# Fitting a helical minibinder to a Mor domain protein

A protein surface that mixes aromatic rings, exposed backbone and charged side chains poses an awkward chemical problem. A partner has to cover the nonpolar parts while compensating polar groups for the water they lose. Here the surface belonged to a Mor transcription activator domain-containing protein from Desulfovibrionaceae, and the partner was a 66-residue minibinder with two helices joined by a loop.

Target sequence: MSVWVSYPALRDLLGETAATALCTHHGGVPLYVPRTAQADSKLARIIGVACLELLCAAYAGEWITVPNARKTAPRKGDVMRLLDDGISPAQIALQLGLTERYVRQVASVYKPAPKQLSLPLL

Starting binder sequence: QITEKEFDKFFEDASDLFQELKKAFLDTADDNEEALEEFEDLIERVMAIFEAIPKLMDEYLEAQRA

All structures and binding changes were computed rather than measured, and reflect how a structure prediction model rated each variant's interface. Every swap was made in the binder, starting from the best design up to that point, called the parent sequence.

## The helices and their connecting loop

The first variant changed glutamate 4 to serine in the first helix, aspartate 31 to glycine in the loop and methionine 47 to leucine in the second helix. The starting binder had no reliable placement on the target, so no contacts could be assigned. The variant came out behind in the prediction and was dropped. Its placement was also uncertain, leaving the loss unexplained.

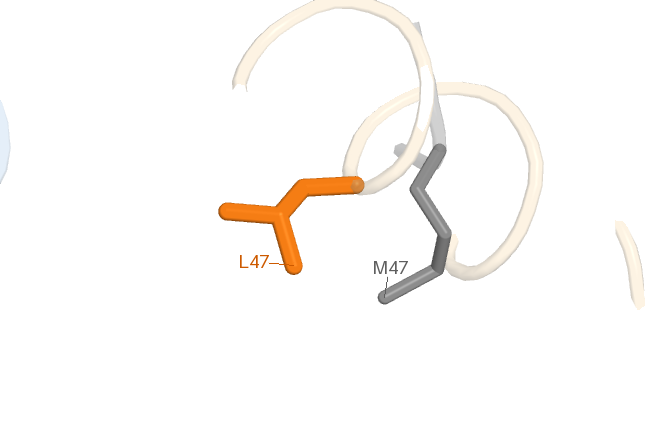
Methionine 47 to leucine, with the old side chain gray and the new one orange; target residues, blue in the close-ups, were too distant to draw here. These views use one predicted model apiece and draw its polar contacts as dashes; only those that persist from model to model count as bonds in the text.

Next came glutamate 4 to arginine and serine 15 to aspartate, both in the first helix and without defined partners. This pair was expected to reduce affinity and was discarded. Again, no dependable binding geometry emerged to suggest why.

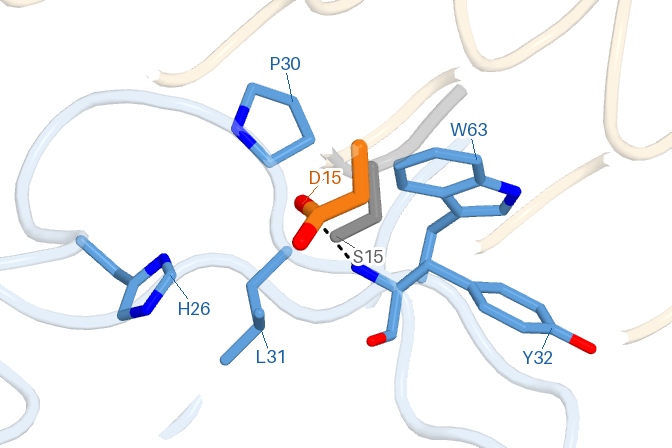
Serine 15 to aspartate, beside target His26, Pro30, Leu31, Tyr32 and Trp63.

The third variant, also built on the unplaced starting binder, changed lysine 22 to tyrosine in the first helix and phenylalanine 50 to methionine in the second. It was expected to be a stronger binder and became the parent sequence. The binder now had a defined position, with its Tyr22 lying against target Val29 and Arg70 and hydrogen bonding to target Asn68. Binder Met50 made no consistent contact. Tyrosine offers both a broad packing surface and a polar tip, which made it the likelier contributor, although the swaps were not tested separately.

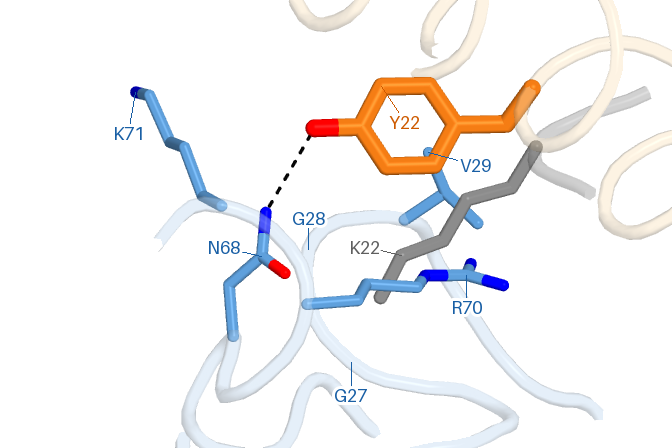
Lysine 22 to tyrosine, among target Gly28, Val29, Asn68 and Arg70.

## The target's amino terminus and polar edges

Lysine 5 to arginine and proline 54 to glutamine altered one position in each helix, neither in steady contact with the target. The combination came out ahead in the prediction and was carried forward. Binder Arg5 rested against target Gln38, while binder Gln54 hydrogen bonded to target Trp63 and the backbone of target Gly61.

Elsewhere, binder Asp8 traded packing against target Tyr32 for a hydrogen bond to the target's Thr36 backbone. Binder Glu12 and Met50 reached target Tyr32 and Trp63, respectively, and binder Glu44 let go of target Ser2 and Pro30. Removing proline may have regularized the helix as well as supplying an amide for hydrogen bonding.

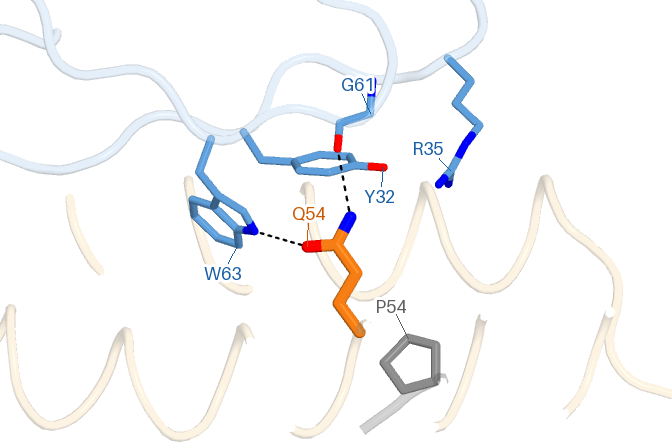
Proline 54 to glutamine, near target Tyr32, Arg35, Gly61 and Trp63.

The fifth variant changed arginine 5 to serine and glutamate 51 to leucine. The arginine had touched target Gln38; the glutamate, in the second helix, had lain against target Met1 and hydrogen bonded to the target backbone at Met1 and Ser2. Predicted affinity was essentially unchanged, so the parent sequence stayed. Binder Ser5 had no steady partner, Leu51 kept only the packing against target Met1, and binder Phe39 met target Val29. The lost contacts were perhaps worth little, or were offset by nonpolar packing.

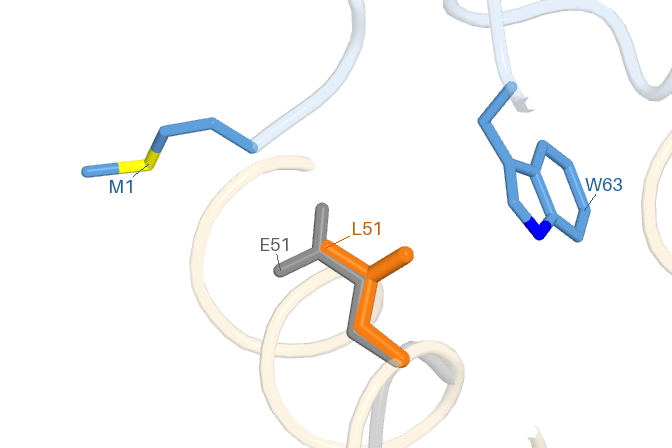
Glutamate 51 to leucine, beside target Met1 and Trp63.

Glutamine 19 to serine, glutamate 37 to alanine and glutamate 51 to glutamine followed together. In the first helix, Gln19 had touched target His26 and hydrogen bonded to target Arg70. In the second, Glu37 had no regular partner and Glu51 held the target's amino terminus. These swaps were expected to enhance affinity, and all were kept.

Binder Ser19 preserved the glutamine's contacts and added a hydrogen bond to the backbone of target His25. Binder Gln51 still engaged target Met1, though not Ser2, and binder Phe18 gained packing against target Val29. The shorter serine may have let the helix sit closer, but its share of the gain was not isolated.

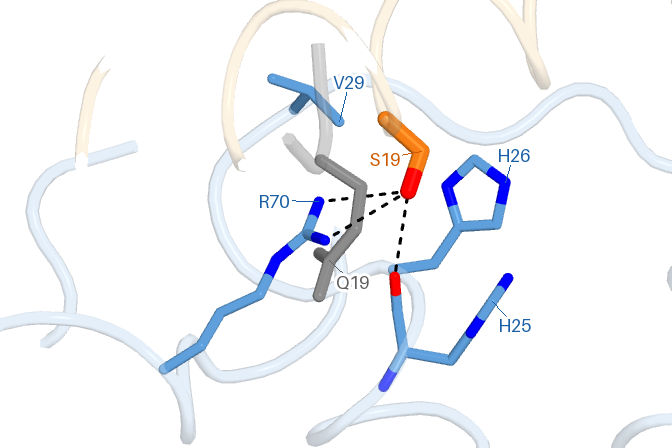
Glutamine 19 to serine, with target His25, His26, Val29 and Arg70.

## The face across target Val29, Tyr32 and Trp63

The seventh variant combined phenylalanine 18 to tyrosine, tyrosine 22 to histidine and glutamate 40 to alanine. On the first helix, Phe18 had covered target Val29 and Trp63, while Tyr22 lay over target Gly28, Val29 and Arg70 and hydrogen bonded to Asn68. The second helix's Glu40 had no lasting contact. The variant came out far behind in the prediction and was dropped.

The binder adopted a different placement, with its Tyr18 against target Pro30 and Trp63, and its His22 against target Val29, Pro30 and Val109. Adding a hydroxyl at a nonpolar contact, shrinking the neighboring ring, or both may have undermined the earlier arrangement.

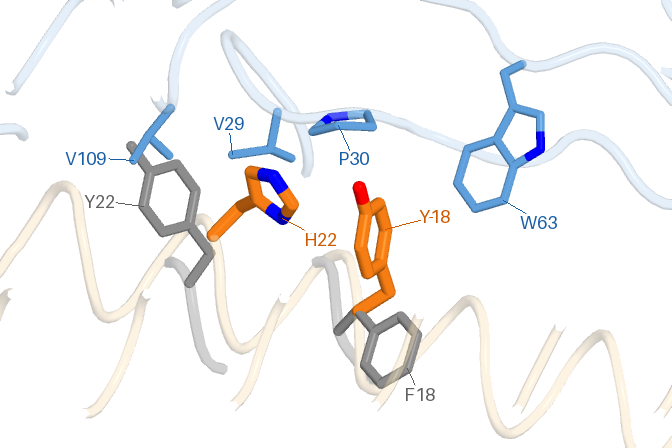
Tyrosine 22 to histidine and phenylalanine 18 to tyrosine, with target Val29, Pro30, Trp63 and Val109.

Glutamate 12 to aspartate and leucine 26 to lysine both fell in the first helix. The glutamate had rested on target Tyr32 and Pro34, and the leucine on target Arg70. A much weaker binder was expected, and neither swap survived. In a shifted complex, binder Asp12 only grazed its partners and Lys26 had no steady contact. Binder Glu33 reached target Ala73, but binder Ser19 lost its hydrogen bond to target Arg70. Aspartate was probably too short to pack well, and lysine may have been repelled by the arginine.

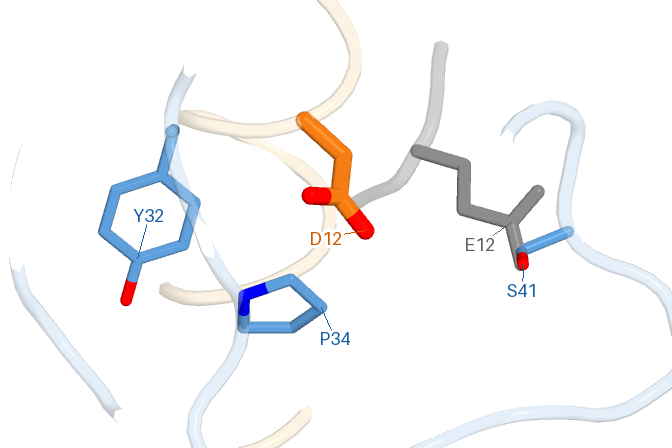
Glutamate 12 to aspartate, near target Tyr32, Pro34 and Ser41.

The ninth variant changed phenylalanine 7 to methionine and methionine 47 to leucine. Binder Phe7 had no consistent target contact, whereas binder Met47 sat on target Pro30 and Trp63. The prediction put this variant ahead, making it the parent sequence. Binder Met7 stayed off the interface, Leu47 added target Met1 to the existing contacts, and binder Gln51 reached target Trp63. Branched leucine plausibly fitted this nonpolar patch better. The same swap had appeared in the losing first variant, so any benefit apparently depended on the surrounding sequence.

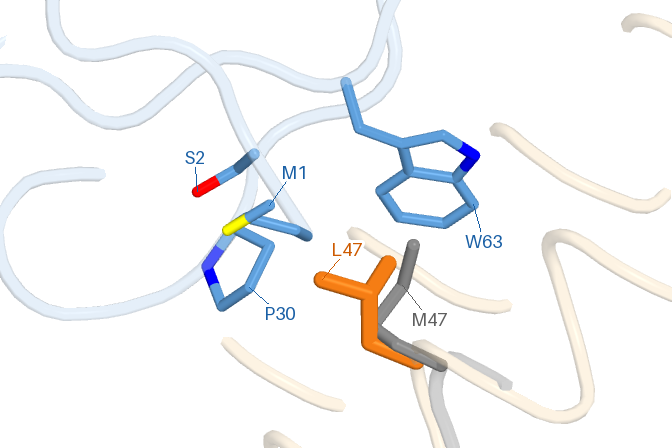
Methionine 47 to leucine, among target Met1, Ser2, Pro30 and Trp63.

Phenylalanine 11 to leucine came next, with aspartate 30 to glycine and aspartate 58 to glutamate. The first helix's Phe11 had touched target Tyr32 and Trp63, and the loop's Asp30 had hydrogen bonded through its backbone to target Arg75. The second helix's Asp58 formed a salt bridge with target Arg35. The set was expected to enhance affinity and was adopted.

Binder Leu11 and Glu58 kept their predecessors' partners, Gly30 lost the loop contact, and binder Ser15 gained a hydrogen bond to target His26. A smaller hydrophobic side chain and a longer acidic one may have allowed better seating, though no single swap could be credited.

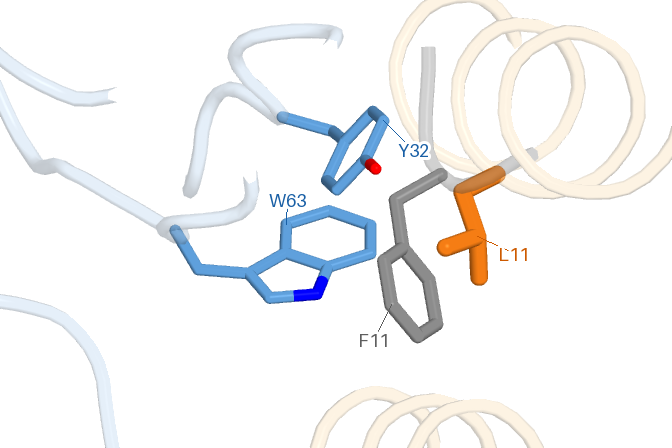
Phenylalanine 11 to leucine, against target Tyr32 and Trp63.

The eleventh variant carried glutamate 12 to glycine, asparagine 32 to alanine and glutamine 54 to histidine. Binder Glu12 had lain on target Tyr32 and Pro34, the loop's Asn32 had no steady partner, and binder Gln54 hydrogen bonded to target Gly61 and Trp63. Affinity was expected to fall, and the parent sequence stood.

Binder Gly12 scarcely reached target Tyr32. Binder His54 packed against that ring and kept the bond to target Trp63, but not to Gly61, while binder Ser15 lost its hydrogen bonds to target His26. Binder Arg5 gained a hydrogen bond to target Gln38, and binder Asp31 paired with target Arg81 while approaching the like-charged target Asp78. Glycine's missing side chain and poor helix propensity may have contributed to the loss.

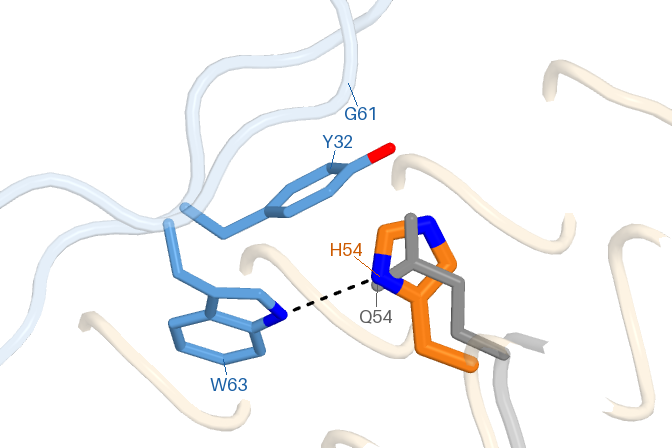
Glutamine 54 to histidine, beside target Tyr32, Gly61 and Trp63.

Aspartate 16 to proline, leucine 26 to phenylalanine and aspartate 27 to glutamate all altered the first helix. Binder Asp16 had touched target Lys42, Leu26 had leaned on target Arg70, and binder Asp27 had no regular contact. This variant was expected to be a far weaker binder and was discarded.

Binder Pro16 merely brushed target His26 and Lys42, and binder Phe26 left target Arg70 to skim Ala73. Binder Ser15 lost its bonds to target His26 and its packing against target Tyr32, although binder Met50 met target Trp63. Proline lacks the backbone hydrogen a helix needs and probably distorted this stretch; phenylalanine may also have fitted poorly.

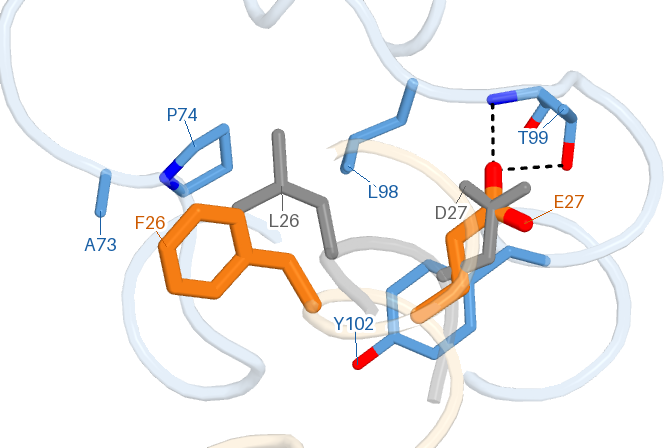
Leucine 26 to phenylalanine and aspartate 27 to glutamate, near target Ala73, Pro74, Thr99 and Tyr102.

The thirteenth variant changed leucine 11 to serine and phenylalanine 18 to methionine. Both old side chains had touched target Trp63, the leucine also covering target Tyr32 and the phenylalanine target Val29 and Pro30. Predicted affinity dropped sharply, and the swaps were left behind. The serine retained only target Tyr32, and the methionine only target Trp63. Packing rearranged elsewhere, with binder Ile43 replacing Phe39 against target Val29, and binder Gln54 lost its bond to target Gly61. Thinner coverage of the hydrophobic surface was the likely cause.

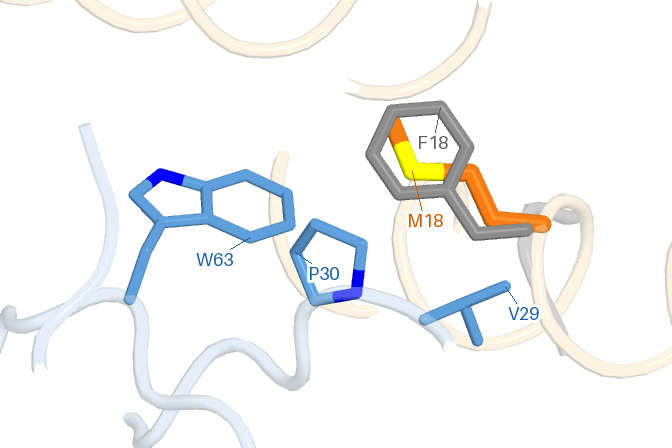
Phenylalanine 18 to methionine, with target Val29, Pro30 and Trp63.

## The flanks at target Arg35 and Lys71

Aspartate 8 to asparagine was combined with alanine 29 to valine and glutamate 58 to glutamine. In the first helix, Asp8 had packed against target Pro34 and Arg35, hydrogen bonding to target Tyr32 and the backbone of Arg35 and Thr36. The loop's Ala29 had no steady partner, and binder Glu58 formed the salt bridge with target Arg35. The variant came out behind in the prediction and was not kept.

Binder Asn8 held target Tyr32 and Pro34 but lost the backbone bonds. Binder Gln58 hardly reached target Arg35, and binder Phe39 left target Val29. Neutral amides apparently could not replace the acids around this positively charged loop, although either swap could have dominated.

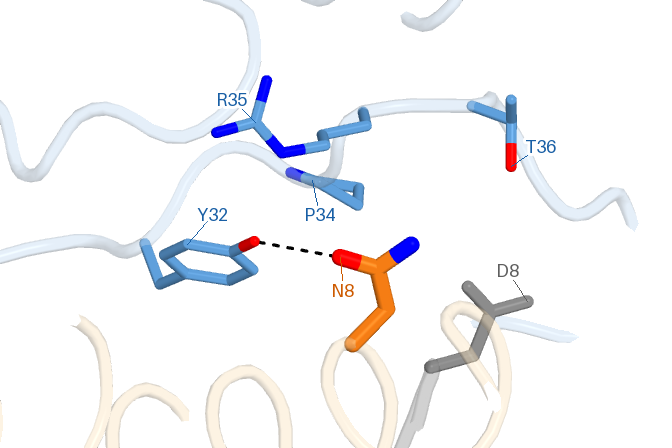
Aspartate 8 to asparagine, beside target Tyr32, Pro34, Arg35 and Thr36.

The fifteenth variant changed aspartate 8 to serine, within that same hydrogen bond network, and asparagine 32 to tryptophan, at an unengaged binder loop position. It was expected to reduce affinity, leaving the parent sequence in place. Binder Ser8 made only glancing contact with target Tyr32 and Pro34, binder Glu4 lost target Arg35, and binder Trp32 found target Thr99. Serine presumably lacked the reach and charge to hold the target loop.

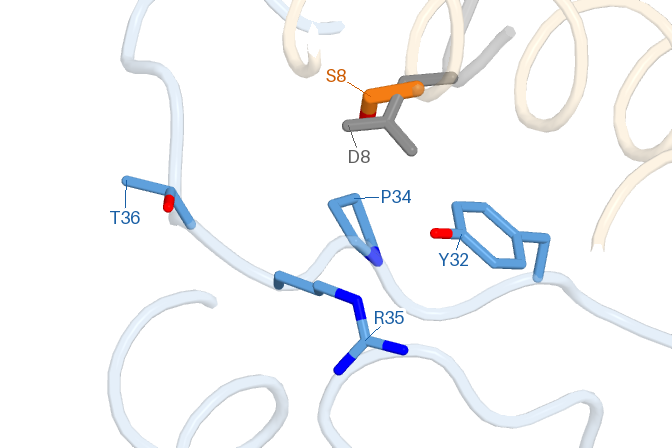
Aspartate 8 to serine, with target Tyr32, Pro34, Arg35 and Thr36.

Asparagine 32 to aspartate in the loop accompanied leucine 36 to glutamate and alanine 63 to leucine in the second helix. The old leucine had brushed target Lys71, and the other positions had no steady contacts. The prediction was about level with the parent sequence, which was retained. Binder Glu36 packed against target Lys71 and formed a salt bridge with it, while the other new residues stayed unengaged. A peripheral ion pair may barely have repaid the cost of shedding water.

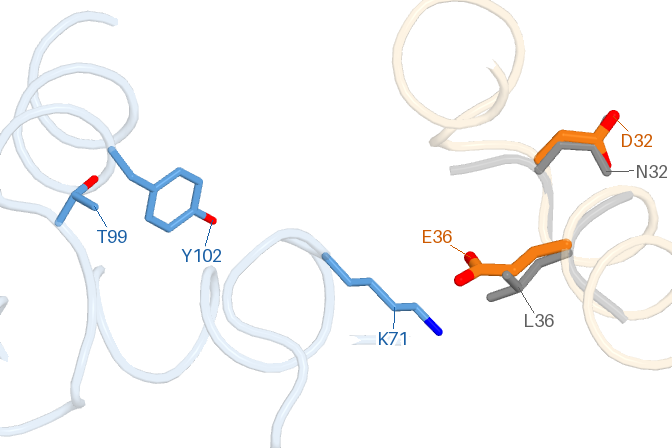
Leucine 36 to glutamate and asparagine 32 to aspartate, near target Lys71, Thr99 and Tyr102.

## The whole interface

The best design was the tenth variant, which also inherited the swaps of the third, fourth, sixth and ninth. It had a confidently modelled interface and was expected to be a far stronger binder than the starting design.

Final binder sequence: QITEREMDKFLEDASDLFSELYKAFLDTAGDNEEALAEFEDLIERVLAIMQAIQKLMEEYLEAQRA

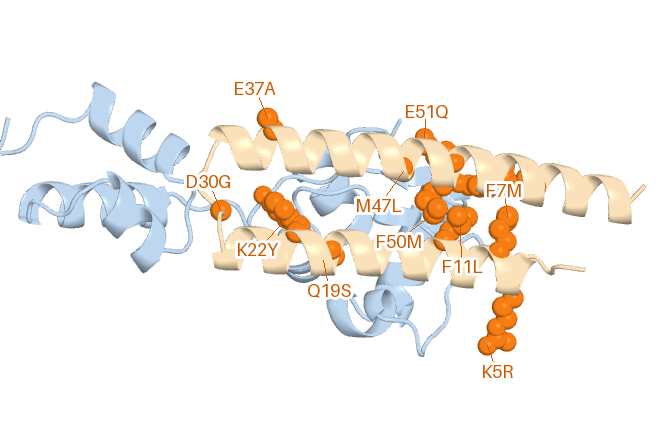
The final complex, with the target pale blue, the binder pale orange and side chains that differ from the start as orange spheres.

The predictions favored hydrophobic cover for target Val29, Pro30, Tyr32 and Trp63, supplied by binder Leu11, Phe18 and Leu47 with support from Phe39 and Ile43. Against target Arg70, they favored tyrosine at binder position 22 and leucine at 26. Around this center, binder Ser15, Ser19, Gln51 and Gln54 hydrogen bonded to the target backbone. Acids at binder positions 8 and 58 suited the target's Arg35 loop, and glutamate at binder position 12 had the length to lie across target Tyr32 and Pro34.

Because swaps always came in groups, the preferences at single positions remained inferences. Within that limit, the predictions argued against neutralizing the binder acids near target Arg35. They also disfavored shortening binder Glu12, making position 11 small and polar, altering the rings at 18 and 22, placing lysine or phenylalanine at 26, and putting proline in the middle of the first helix.